Student: The target is the molybdopterin synthase sulfur carrier subunit from Bacteroidota.

Target sequence: MPTLIIPTPLRKFTDSQGTFSAPADTVKSLLASLAEAHPGLKPHLFEDSGALRSFIRVYVGDEDIHALQGEDTPLDGRDDVSIIPAIAGGVGRSIL

Starting binder: QNNGYLTDEEFAARFGGVFQLLEVFDKYENSPKVSAKTYEKYEDKLDKGMLAIFKAKDKGDSRKAKKDFDKVEKTFNKFMKIVQ

Predicted complex (target, then binder):
């Protein structure tokens, strides 16, 4: 099963779990499974329309899904998926 | 500031910065320098502040979003004075 890495500030909404795993063929299905399992997380990640918030990026490994197939990006059981705040220029953030 | 204007790029950069501050905050959850009660008080303030930022962004209210960013940053800084 693919593994989604929960950013530390959001873990309060996932019962203090640092990861979430579910059967998922795509990023879209993994995110949907996350939102179903942890409804309190939804307003932090998704607009009321269901679209991912524009300042949230999703990575498969070290690749932003915008450089891949978006939410249709296929996943396998070894993929690590990360949710990361967007920064100007579309690159990840530095560590404090 | 800029007539209350907050570009999408500026919003993303400030949100990323605040998110990093929250990552630092979470490292203190079991710190001996702060009681569990005090940590939870600041955690609640930071959570409510983040939701207010999202709400302001959804409404396109840049002035409110800037104020909410400032409040979250100020709250984090007050917490850091306790644990430093």
């Amino acid at each position: 099963m693919p593994t989604l890495i929960i950013p530390t500030p959001l873990r309060k909404f996932t019962d203090s779990q640092g990861t979430f795993s579910a059967p998922a063929d795509t990023v879209k299905s993994l995110l949907a499974s996350l939102a179903e399992a942890h409804p309190g997380l939804k307003p932090h990640l998704f607009e009321d329309s269901g679209a991912l918030r524009s300042f949230i990026r999703v990575y498969v490994g070290d690749e932003d899904i915008h450089a891949l197939q978006g939410e249709d990006t296929p996943l396998d059981g070894r993929d690590d998926v990360s949710i990361i705040p967007a920064i100007a220029g579309g690159v990840g953030r530095s560590i404090l | 500031q800029n007539n209350g204007y907050l570009t999408d790029e500026e919003f993303a950069a400030r949100f990323g910065g605040v998110f990093q501050l929250l990552e630092v905050f979470d490292k203190y959850e079991n710190s001996p320098k702060v009681s569990a009660k005090t940590y939870e008080k600041y955690e609640d303030k930071l959570d409510k502040g983040m939701l207010a930022i999202f709400k302001a962004k959804d409404k396109g209210d840049s002035r409110k979003a800037k104020k909410d960013f400032d409040k979250v940053e100020k709250t984090f800084n007050k917490f850091m004075k306790i644990v430093q």

Tutor: All structures and effects here are computed, not measured, and each verdict rests on how a prediction model rates the interface.

Student: What does A13N+E43Q+D58E do?

Tutor: The modelled interface deteriorates. The binder gains amides in helices 1 and 2 and a longer acid in helix 2, but neither version docks reliably, so contacts cannot explain the result. The starting design remains the baseline.

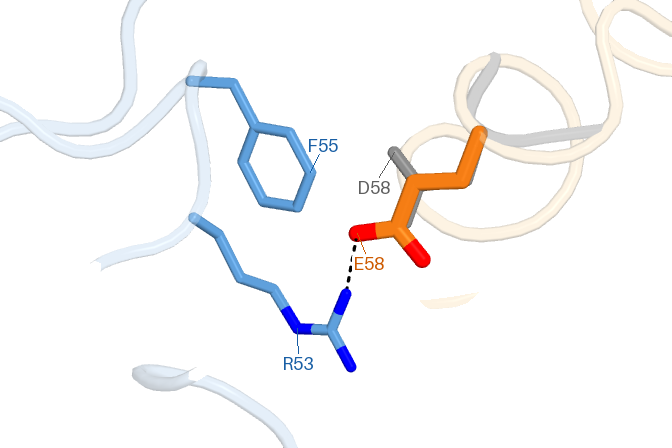
D58E near target Arg53 and Phe55, with the old binder laid onto the new pose; old side chains are gray, new ones orange and target residues blue. Throughout, dashed lines are the polar contacts of just the one model drawn; only those that persist from model to model count as bonds in the text.

Student: And F19M+L22Y+L51E?

Tutor: It is predicted to be deleterious. Two hydrophobic side chains in helix 1 change shape and a helix 2 leucine becomes an acid, with still no dependable placement on the target.

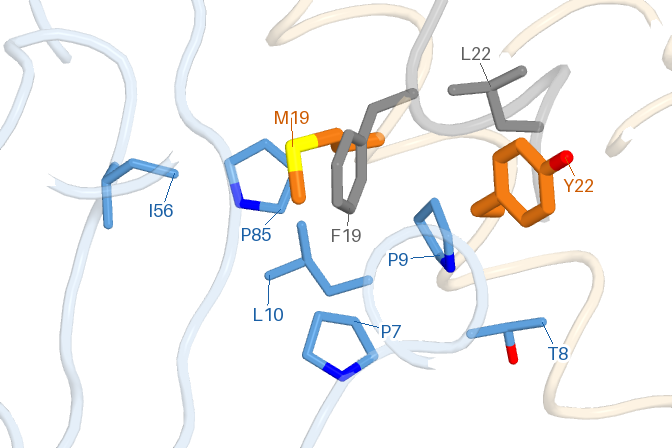
F19M and L22Y near target Pro7, Thr8, Pro9, Leu10, Ile56 and Pro85.

Student: What about F15I?

Tutor: This is expected to reduce affinity. A branched side chain replaces an aromatic ring in helix 1, though the docking is too uncertain to say why that matters.

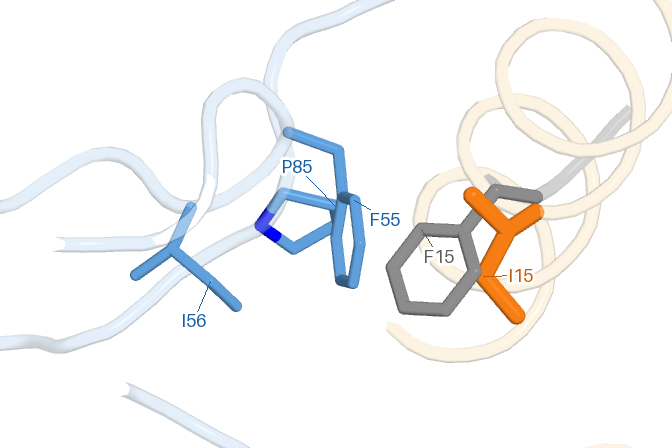
F15I near target Phe55, Ile56 and Pro85.

Student: How does E23L+E43Y+D58Y fare?

Tutor: It is predicted to destabilize the complex. Trading three binder acids for leucine and tyrosines offers more hydrophobic surface, yet yields no trustworthy binding mode.

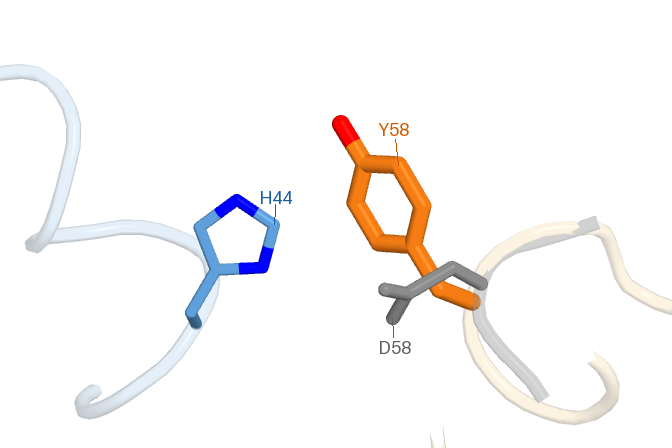
D58Y near target His44, with the old binder laid onto the new pose.

Student: And F19V+D26H+K57W?

Tutor: The modelled interface deteriorates. Helix 1 loses a phenyl ring and an acid, while helix 2 gains a bulky indole. The binder's placement stays unresolved, and none of these changes is kept.

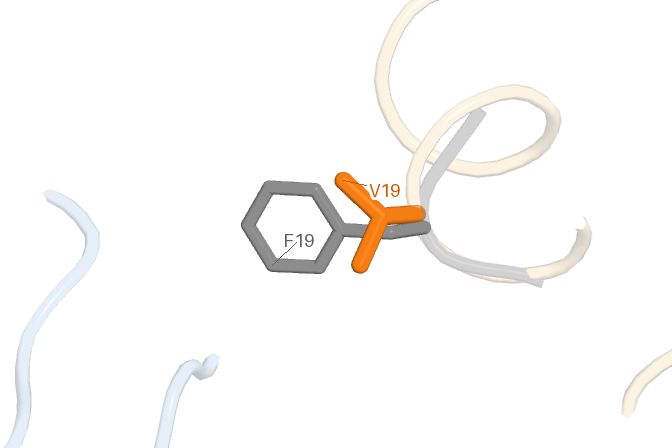
F19V, with the old binder laid onto the new pose and no target residue close enough to draw.

Student: What happens with D8E+G17A+F54L?

Tutor: The modelled interface improves, and a well-defined complex appears. Leu54, in the binder's helix 2, nestles against target His44, Arg53 and Phe55. In helix 1, Glu8 just grazes target Ser54, while Ala17 makes no consistent contact but may steady the helix better than glycine. This design alone cannot apportion the credit. It becomes the baseline.

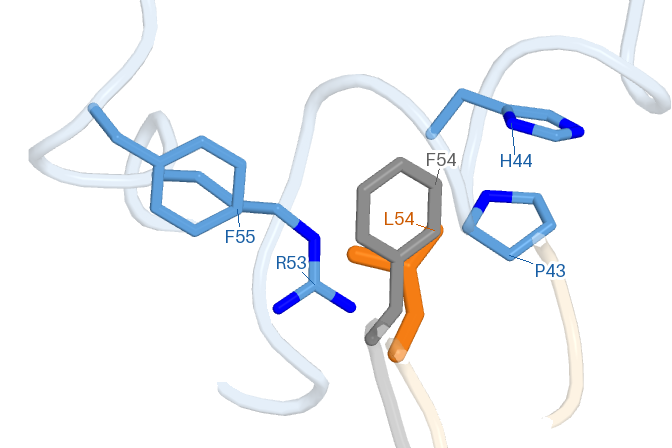
F54L near target Pro43, His44, Arg53 and Phe55.

Student: What about L21Q+K27S+D68A?

Tutor: It is expected to enhance affinity. None of these positions, two in helix 1 and one in helix 3, touches the target consistently before or after. Elsewhere, binder Lys57 comes to rest on target Phe55, and binder Gln20 leaves target Ile87. The effect seems indirect, perhaps a shift in how the helices sit. All three changes enter the baseline.

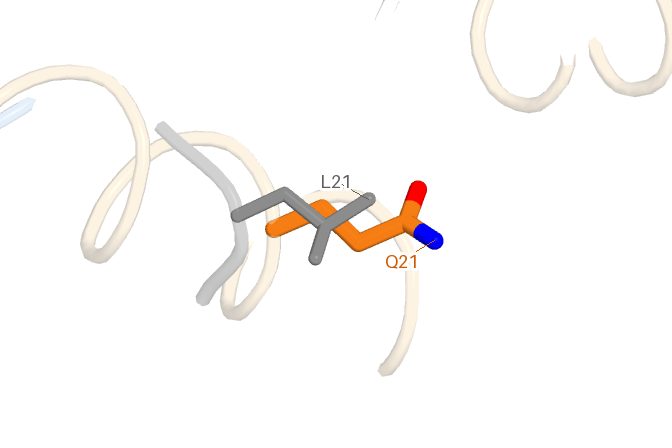
L21Q, with no target residue close enough to draw.

Student: How does F15Y+L22G+D58F do?

Tutor: It is predicted to destabilize the complex severely, leaving no reliable docking. In the baseline, binder Phe15 meets target Phe55, Leu22 covers target Pro9, and Asp58 forms a salt bridge with target Arg53, despite lying near the target's like-charged Asp48. Glycine removes a packing side chain and phenylalanine removes a charge, but the three changes cannot be separated here.

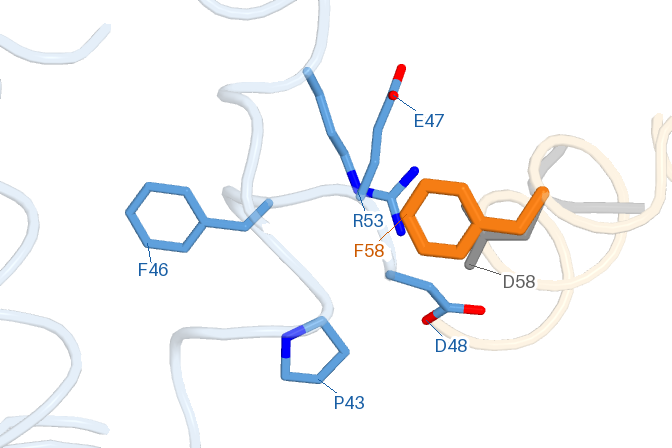
D58F near target Pro43, Phe46, Glu47, Asp48 and Arg53, with the variant laid onto the earlier design's pose.

Student: And L54F?

Tutor: The modelled interface deteriorates sharply. Restoring the original phenylalanine gives up leucine's fit against target His44, Arg53 and Phe55, and the defined binding mode disappears. This isolates binder Leu54 as important. Both residues are hydrophobic, so the larger, flat ring probably has the wrong shape for this spot.

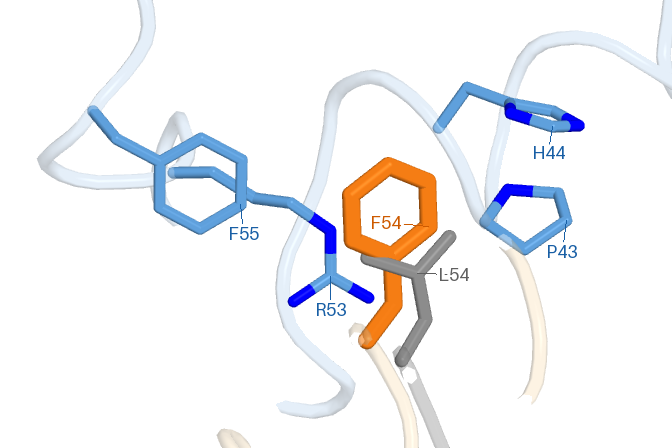
L54F near target Pro43, His44, Arg53 and Phe55.

Student: What does E8K+E23W+L54A do?

Tutor: A large reduction in affinity is expected, and the docking becomes uncertain. In the baseline, binder Glu8 hydrogen bonds to target Ser54 and Glu23 lies against target Pro9. This design reverses the first one's charge, puts a bulky ring in place of the second and trims Leu54 to a methyl group. Any of these could contribute.

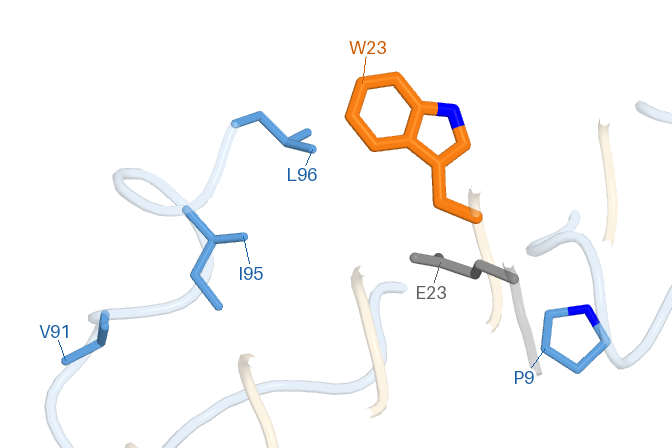
E23W near target Pro9, Val91, Ile95 and Leu96.

Student: What about E8R+F19V+L54E?

Tutor: It is predicted to be strongly deleterious, with no dependable placement. Binder Phe19 spans target Pro7, Pro9, Leu10 and Pro85 in the baseline, a nonpolar patch that valine probably cannot cover. Arginine also displaces the acid that bonds to target Ser54, and glutamate puts a charge where Leu54 packs. The individual costs are unknown.

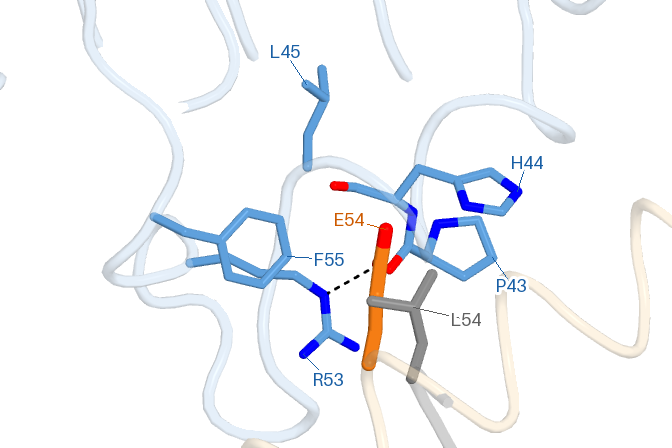
L54E near target Pro43, His44, Leu45, Arg53 and Phe55.

Student: And D47A?

Tutor: This is predicted to destabilize the complex greatly. Asp47, in the binder's helix 2, lies against target Lys12 and forms a salt bridge with it. Alanine cannot pair with that positive charge, and the binder no longer docks reliably, suggesting that the pair is an anchor.

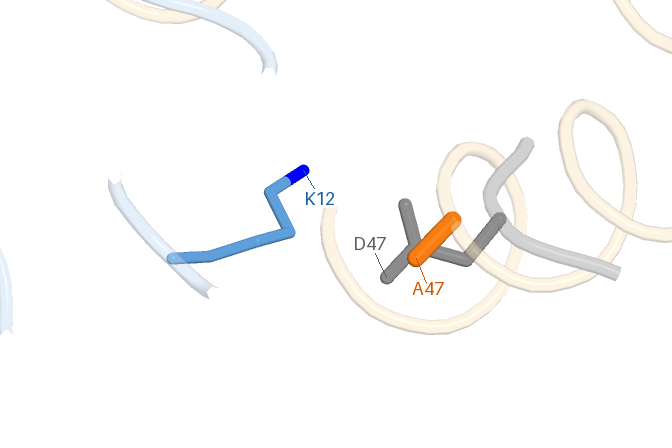
D47A near target Lys12.

Student: How does L54Q fare?

Tutor: It is expected to reduce affinity, though the complex stays defined. Glutamine keeps the contacts with target Arg53 and Phe55 but loses His44. Being roughly leucine's size, it may fit the space while its polar amide packs less well. Leu54 stays in the baseline.

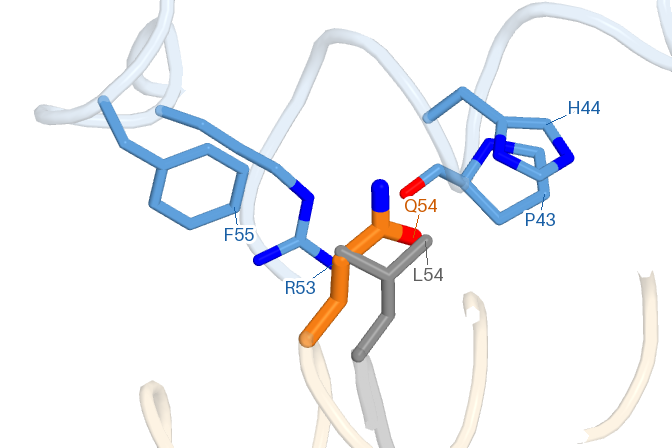
L54Q near target Pro43, His44, Arg53 and Phe55.

Student: What happens with F15Y alone?

Tutor: The modelled interface improves greatly. Where phenylalanine touches only target Phe55, tyrosine also reaches Ile56 and Pro85, and nearby binder Ala12 picks up target Ile87. The hydroxyl lengthens the side chain and may help it settle, though no hydrogen bond is evident. The earlier loss with F15Y+L22G+D58F therefore probably comes from one or both companion changes. Tyr15 joins the baseline.

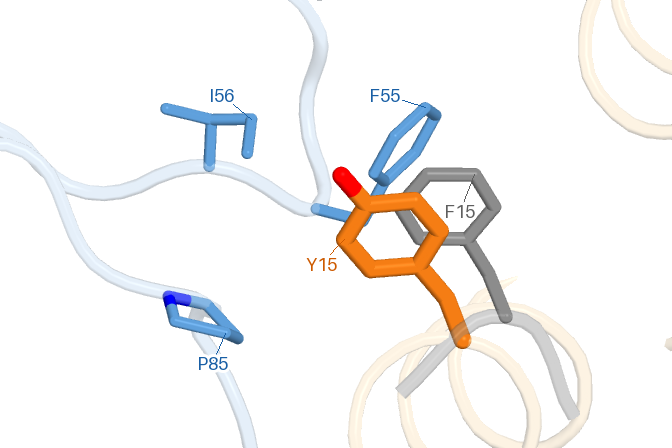
F15Y near target Phe55, Ile56 and Pro85.

Student: And L22M?

Tutor: That is predicted to be neutral. Methionine covers target Pro9 as leucine does, so either nonpolar side chain seems to serve. Binder Tyr15 loses its contacts with target Ile56 and Pro85 at no clear cost, so those may not fully explain tyrosine's advantage. The baseline keeps Leu22.

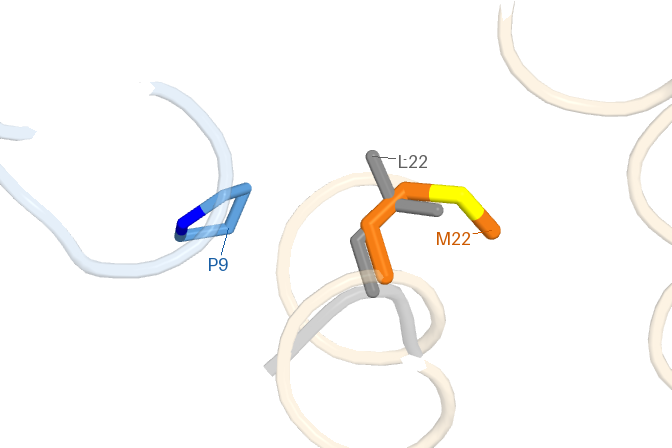
L22M near target Pro9.

Student: What about F11Y?

Tutor: The modelled interface deteriorates. Phe11, in the binder's helix 1, leans on target Phe55, whereas tyrosine has no lasting target contact. Binder Asp58 also closes in on the like-charged target Asp48. The hydroxyl may be hard to accommodate here, unlike at position 15, and Phe11 stays.

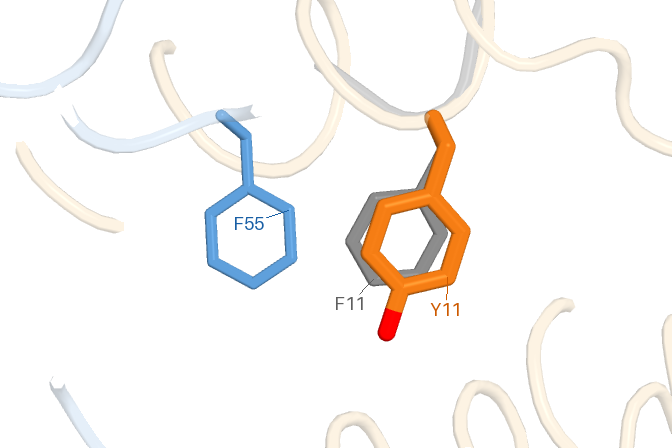
F11Y near target Phe55.

Student: Which design is best overall?

Tutor: The one carrying D8E+F15Y+G17A+L21Q+K27S+F54L+D68A. It has a confidently modelled interface and is expected to enhance affinity greatly over the start.

Final binder: QNNGYLTEEEFAARYGAVFQQLEVFDSYENSPKVSAKTYEKYEDKLDKGMLAILKAKDKGDSRKAKKAFDKVEKTFNKFMKIVQ

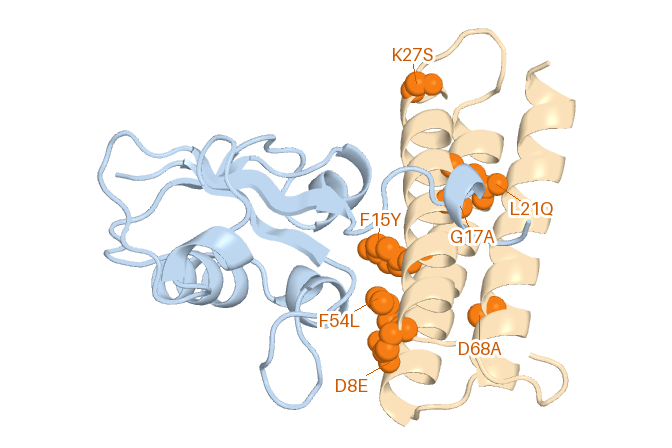
The final complex, with the target pale blue, the binder pale orange and side chains that differ from the start as orange spheres.

Student: What does this target want from a binder?

Tutor: The predictions favor two helices that gather side chains around target Phe55. The best evidence is for phenylalanine at binder position 11, tyrosine at 15 and leucine at 54, along with an acid at 47 to pair with target Lys12. Position 22, over target Pro9, accepts leucine or methionine.

Other contacts look useful but are not tested singly: binder Phe19 on the target's proline-rich patch, Glu8 bonding to target Ser54, and the salt bridges from binder Glu43 and Asp58 to target Lys12 and Arg53, respectively.

The predictions argue against phenylalanine or glutamine at binder position 54, tyrosine at 11 and alanine at 47. Alanine or glutamate at 54, glycine at 22 and a positive charge at 8 are also suspect, though they appear only alongside other changes.